# Designing a minibinder against SarZ

The target was SarZ, a helix-turn-helix transcriptional regulator from Mesoaditogaceae.

Target sequence: MNELPEDLLMVCSIFSNTIFKGFDYSKIKLPKTSAGILFFMKKHSKNVMKMSELENHSNFVKSTLTVATDTLVYEGYVKRYRSEEDRRVVFIELTEKGNEKANEILGCMKKYVNEKLGMLDNEQFTKLLDALEKIRDVTNVLKGEETR

Its largely helical site included an acidic stretch at E6 and D7, nonpolar surfaces around M10, F20 and V113, and a patch formed by I37, F40 and F60.

Starting binder, 93 residues: SSGYLFMAYVKFSDSDDESVRGVASLLGLLALYADDYPDIVRTILKISLAGLKELDEQGKERVTYKSPRFGDTLTMPRKVLKEFIKFAEQALQ

Predicted structure:
Amino acid sequence: MNELPEDLLMVCSIFSNTIFKGFDYSKIKLPKTSAGILFFMKKHSKNVMKMSELENHSNFVKSTLTVATDTLVYEGYVKRYRSEEDRRVVFIELTEKGNEKANEILGCMKKYVNEKLGMLDNEQFTKLLDALEKIRDVTNVLKGEETR
Amino acid sequence: SSGYLFMAYVKFSDSDDESVRGVASLLGLLALYADDYPDIVRTILKISLAGLKELDEQGKERVTYKSPRFGDTLTMPRKVLKEFIKFAEQALQ
């Protein structure tokens, strides 16, 4: 029985949880669900989507999405409006202020990750780099076999 | 898109279940840094689907993996497996 994929998932999950555990969401001054929607819209290929699309793809309860979106509208990060062609359709649109906020959130989270890893002393950091190098070396072997 | 990975993180990152938080945090980390994540997401999807199939065959509500190499445990409820599968499928398009 080959447990390597399961061990990899488990180790990466533990590592990731440890990294994010201490992140202070109060610094971004948005509820977590609202920040999630903002990031989701930033990563979407367009700055505009139907509200129904967000509801169908987010796996959140509609009332939760409505509250989180109301916050984004109030802060000016998102516009919400009805289609002129079909008033049953509601659009949400990422504003320039919202895009800048999404970038701020991304930068804040990345800065925290870097600071967390910066807590490692030289010996621990060297161990991490050595592990990464070994993974890269194995990956290069696998790529060579596939490419060949 | 990685937006779906981040939504999974947002939804489950405060779970009382350490294993659930861990997988959610992994998806969050991928959303922050990974530009080329499809193979990783496909692997997570394959493991999750296998876990769900095992639960269906056994009539259980939780799958548990204990690493013989490291001794750590990953436990995943059926409901959460289904949600991670959905988020993973959406991220792959």

All structures and binding outcomes were computational estimates, and none was measured. Each mutant was made from and compared with the reference, the best design up to that point. Residues belong to the binder unless marked as the target's.

## G3F + K11E

In helix 1, G3 grazed target F40 and K43, while K11 lay against target N59 and F60, hydrogen-bonding to the former's backbone. With both substitutions, the binder was predicted to hold the target less firmly. F3 reached target F40, L54 and H57, but Y4 and M7 lost target F40, and E11 lacked the hydrogen bond. Either loss could have outweighed the new packing.

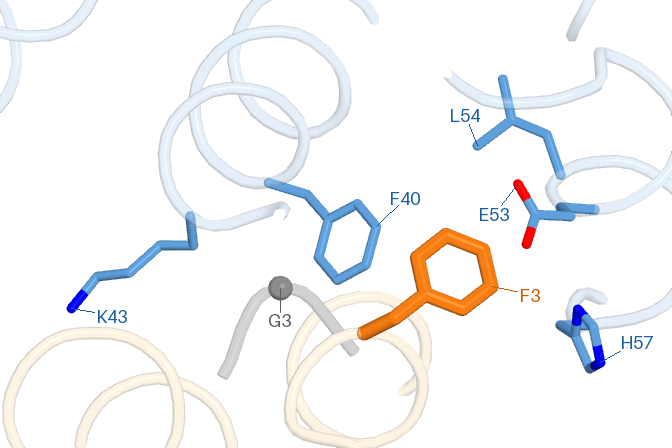
G3F near target F40, L54 and H57, with the old side chain gray, the new one orange and target residues blue. The close-ups each come from a single predicted structure, whose polar contacts are dashed; some don't hold up in repeat predictions, and the text doesn't count them.

## F70Y

Loop residue F70 rested on target D7, M10 and V11. In predicted binding, F70Y versus the reference was a tie, and it was not kept. Tyrosine touched the same residues, suggesting that its hydroxyl added little.

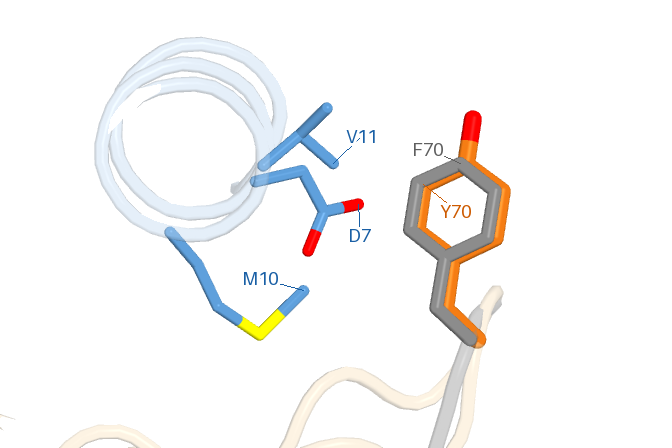
F70Y beside target D7, M10 and V11.

## E18L + L26I

In helix 2, E18 brushed target N17 and L26 contacted target C12. With this pair, the binder's modelled hold loosened. L18 stayed peripheral, while I26 added target S13. The contacts offered no clear explanation.

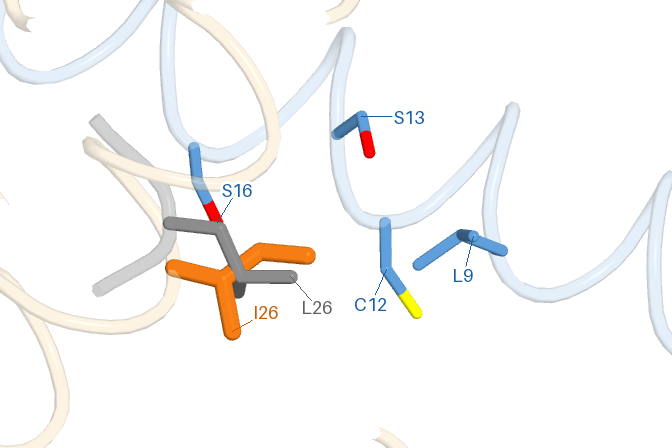
L26I near target C12 and S13.

## R69G + F70V

R69 formed a salt bridge with target D7, and its loop neighbor F70 covered target D7, M10 and V11. The mutant's predicted grip was looser than before. Glycine made no lasting contact and valine only skimmed target V11 and I14, so losing the charge, the ring or both probably mattered.

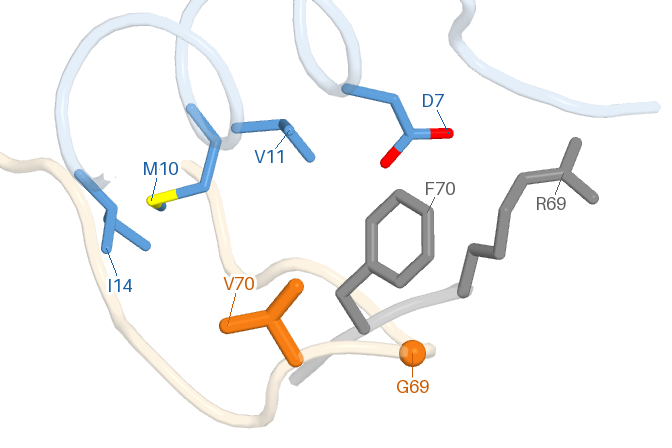
R69G + F70V with target D7, M10, V11 and I14.

## S2N + Y65R

S2 in helix 1 scarcely reached target K43. Y65 in strand 1 lay against target E3, E6 and D7, hydrogen-bonding to the last. With these substitutions, the binder held less firmly in the prediction. N2 had no stable partner. R65 touched target M10 and formed a salt bridge with target E6, perhaps a poor exchange for the tyrosine's contacts.

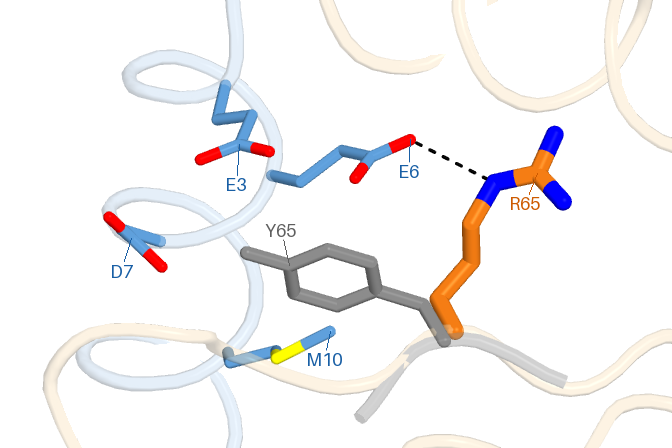
Y65R among target E3, E6, D7 and M10.

## R21N + L74M

R21 in helix 2 grazed target N17, and L74 in strand 2 sat against target L9. The computed comparison favored the reference. N21 remained marginal and M74 added target M10, while L32 lost its backbone hydrogen bond to target K110. The cause was unclear.

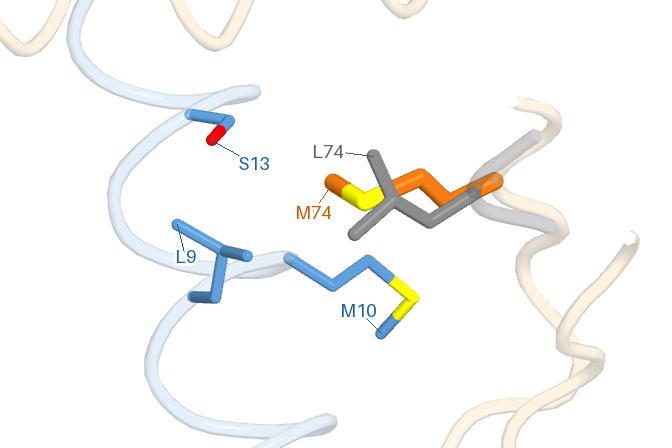
L74M beside target L9, M10 and S13.

## Y33F

Y33 in helix 2 lay against target K110 and V113. With Y33F, the predicted hold tightened, and this mutant became the reference. F33 kept both partners, while L29 gained target S16 and I47 gained target E6. Phenylalanine can suit a valine and a lysine's hydrocarbon stem, but its unchanged contacts did not explain the gain.

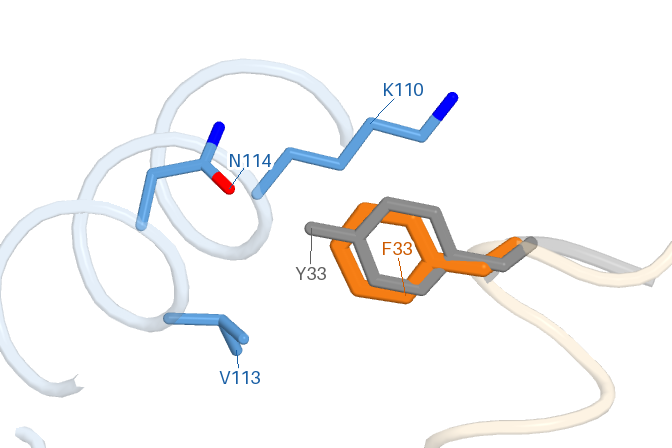
Y33F near target K110, V113 and N114.

## F70H + L74Y

F70 in the loop covered target D7, M10 and V11, and L74 in strand 2 had started out against target L9. The mutant's modelled grip was tighter than before, so both substitutions were carried forward. H70 retained only target M10, but Y74 contacted target M10 and S13, hydrogen-bonding to the serine. D35 and D36 also gained salt bridges to target K43 and K110, respectively. Tyrosine's longer reach plausibly helped, although neither substitution was tested alone.

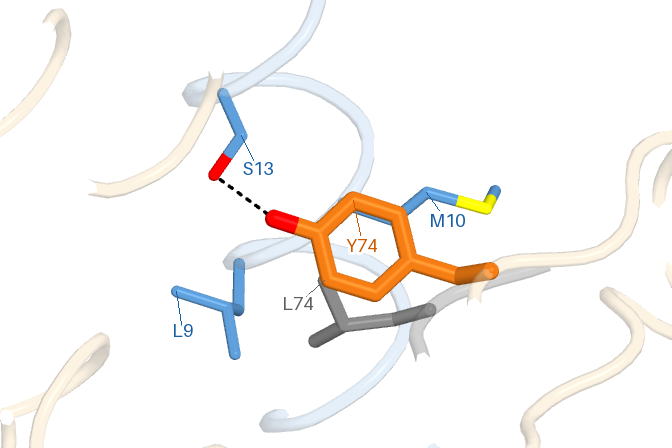
L74Y with target L9, M10 and S13.

## M7H + Y65R

M7 in helix 1 nestled among target G36, I37, F40, S58 and F60, while Y65 touched the target's acidic stretch and M10. With this pair, the binder was predicted to hold far less firmly. H7 lost target G36, and R65 again traded the hydrogen bond to target D7 for a salt bridge to target E6. A rigid, polar histidine may have fitted the largely nonpolar patch poorly, though Y65R could share responsibility.

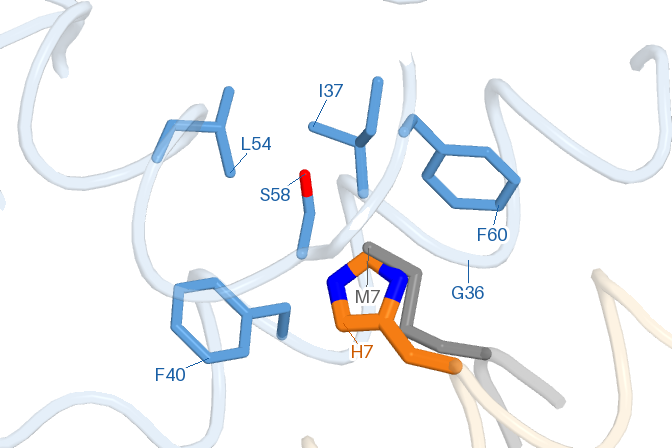
M7H among target G36, I37, F40, S58 and F60.

## G51A + Y74L

G51 in helix 3 lightly touched target P5, E6 and L9, and Y74 engaged target M10 and S13. Predicted binding gave the reference a large advantage. A51 made little contact, and L74 shifted to target I14. Losing the tyrosine's contacts was a likely cost, but the added methyl at position 51 could not be excluded.

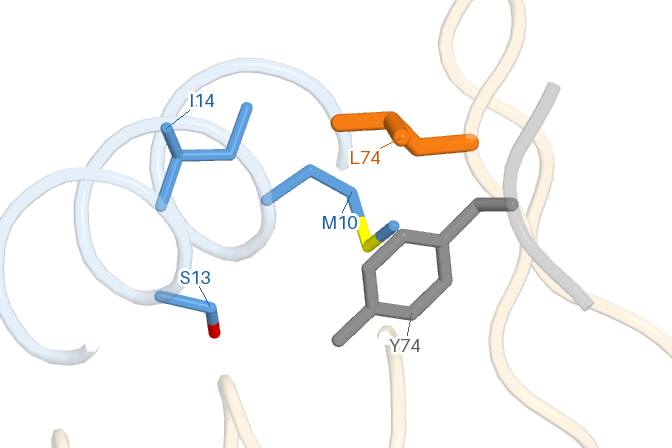
Y74L near target M10, S13 and I14.

## M7E + Y74L

M7 occupied the patch around target I37 and F40, while Y74 met target M10 and S13. This mutant's computed grip was far looser than before. E7 hydrogen-bonded to target S58 and the target N59 backbone but lost target G36, I37 and F40. L74 kept only target M10. Reduced packing at either position could have contributed.

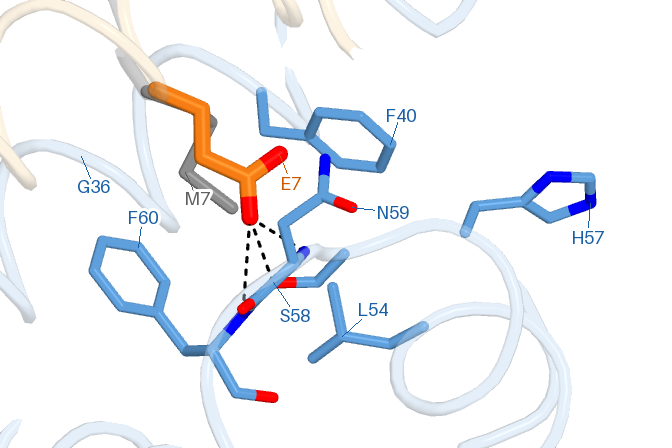
M7E beside target F40, S58, N59 and F60.

## F33Y

F33 in helix 2 contacted target K110 and V113. With tyrosine restored, the binder was predicted to hold just as firmly, so the reference kept F33. Y33 had the same partners, and L32 regained its backbone hydrogen bond to target K110. Phenylalanine's earlier advantage apparently depended on the surrounding sequence.

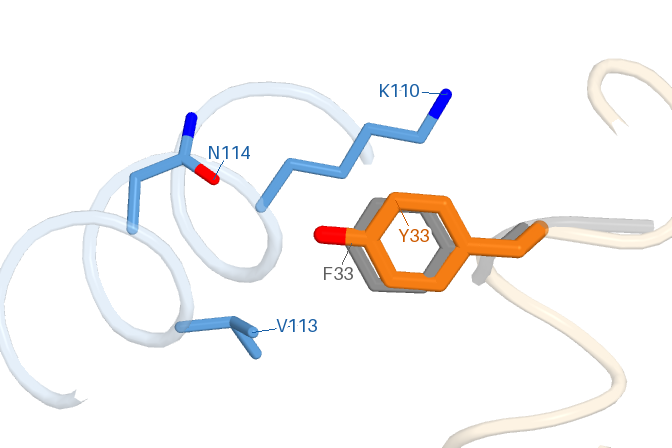
F33Y with target K110, V113 and N114.

## M7E + F33Y

M7 sat in the target's nonpolar patch, and F33 lay on target K110 and V113. The predicted advantage went to the reference by a wide margin. Y33 kept only target K110, while E7 repeated its hydrogen bonds but lost target G36 and I37. Since F33Y alone was neutral, M7E was the likely cause: the bonds probably could not repay the cost of drawing a charge out of water.

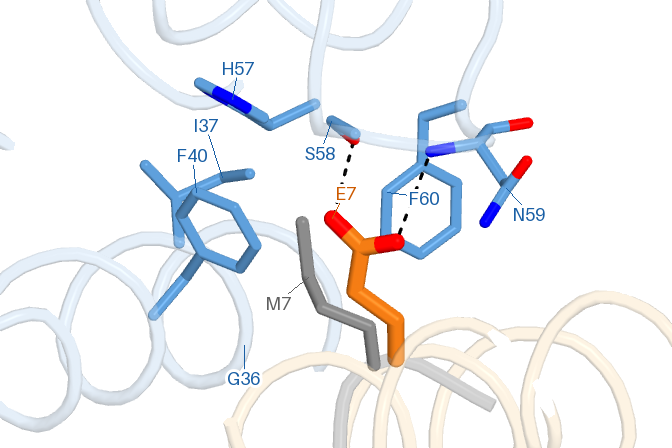
M7E among target G36, I37, F40, S58, N59 and F60.

## E54R + H70F

E54 in helix 3 lay against the like-charged target E6, and H70 in the loop touched target M10. With this pair, the modelled hold tightened, making a new reference. R54 formed a salt bridge with target E6, contacted target P5 and hydrogen-bonded to the target N2 backbone. F70 recovered target D7 and V11, although Y74 lost target S13. Turning repulsion into attraction and restoring the loop's packing may both have helped.

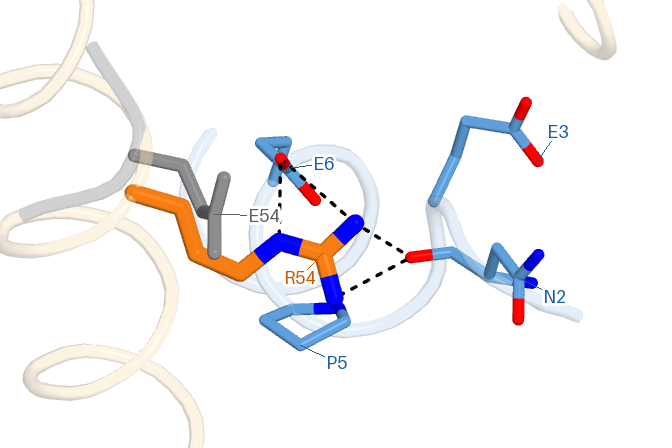
E54R near target N2, E3, P5 and E6.

## I44A + S48G

In helix 3, I44 skimmed target L8 and C12, and S48 brushed target L8 and L9. The mutant's predicted grip was looser than before. A44 made no persistent contact, G48 only grazed target L9, and nearby D39 lost its salt bridge to target K143. Smaller side chains and glycine's flexibility may have unsettled the helix.

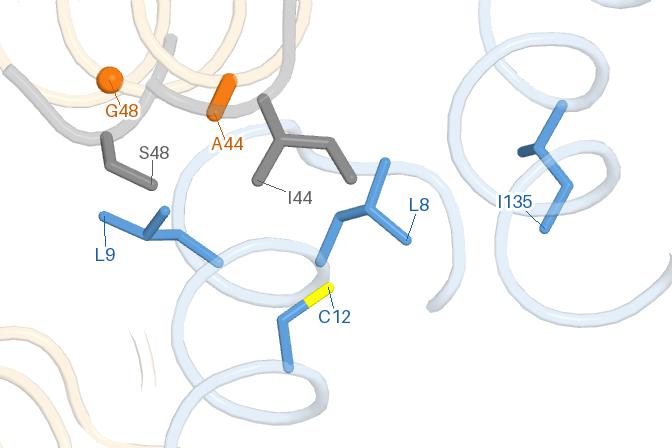
I44A + S48G with target L8, L9, C12 and I135.

## What the predictions favored

The best design carried Y33F + E54R + L74Y, with position 70 back to phenylalanine. Its predicted binding was far better than the starting binder's, and its interface was modelled with confidence.

Final sequence: SSGYLFMAYVKFSDSDDESVRGVASLLGLLALFADDYPDIVRTILKISLAGLKRLDEQGKERVTYKSPRFGDTYTMPRKVLKEFIKFAEQALQ

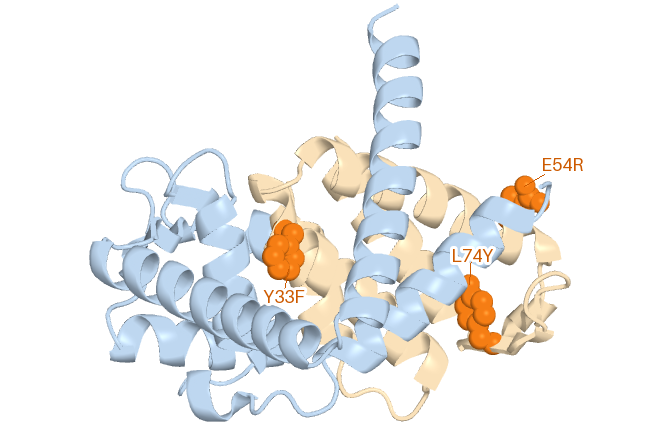
The final complex, with the target pale blue, the binder pale orange and side chains that differ from the start as orange spheres.

The predictions favored a flexible, nonpolar methionine at position 7 against target I37, F40 and F60. They also favored aromatic rings at position 33 against target K110 and V113, and at 70 and 74 around target M10. Phenylalanine matched or beat tyrosine at 33 and matched it at 70, while support for Y74 came only from paired substitutions.

Along the target's acidic stretch, the preferred design offered positive charges from R54 and R69 and a hydrogen bond from Y65, again on evidence from pairs. The clearest thing to avoid was a negative charge at position 7. Pairs that placed arginine at 65, or trimmed positions 69 and 70 or 44 and 48, were also disfavored.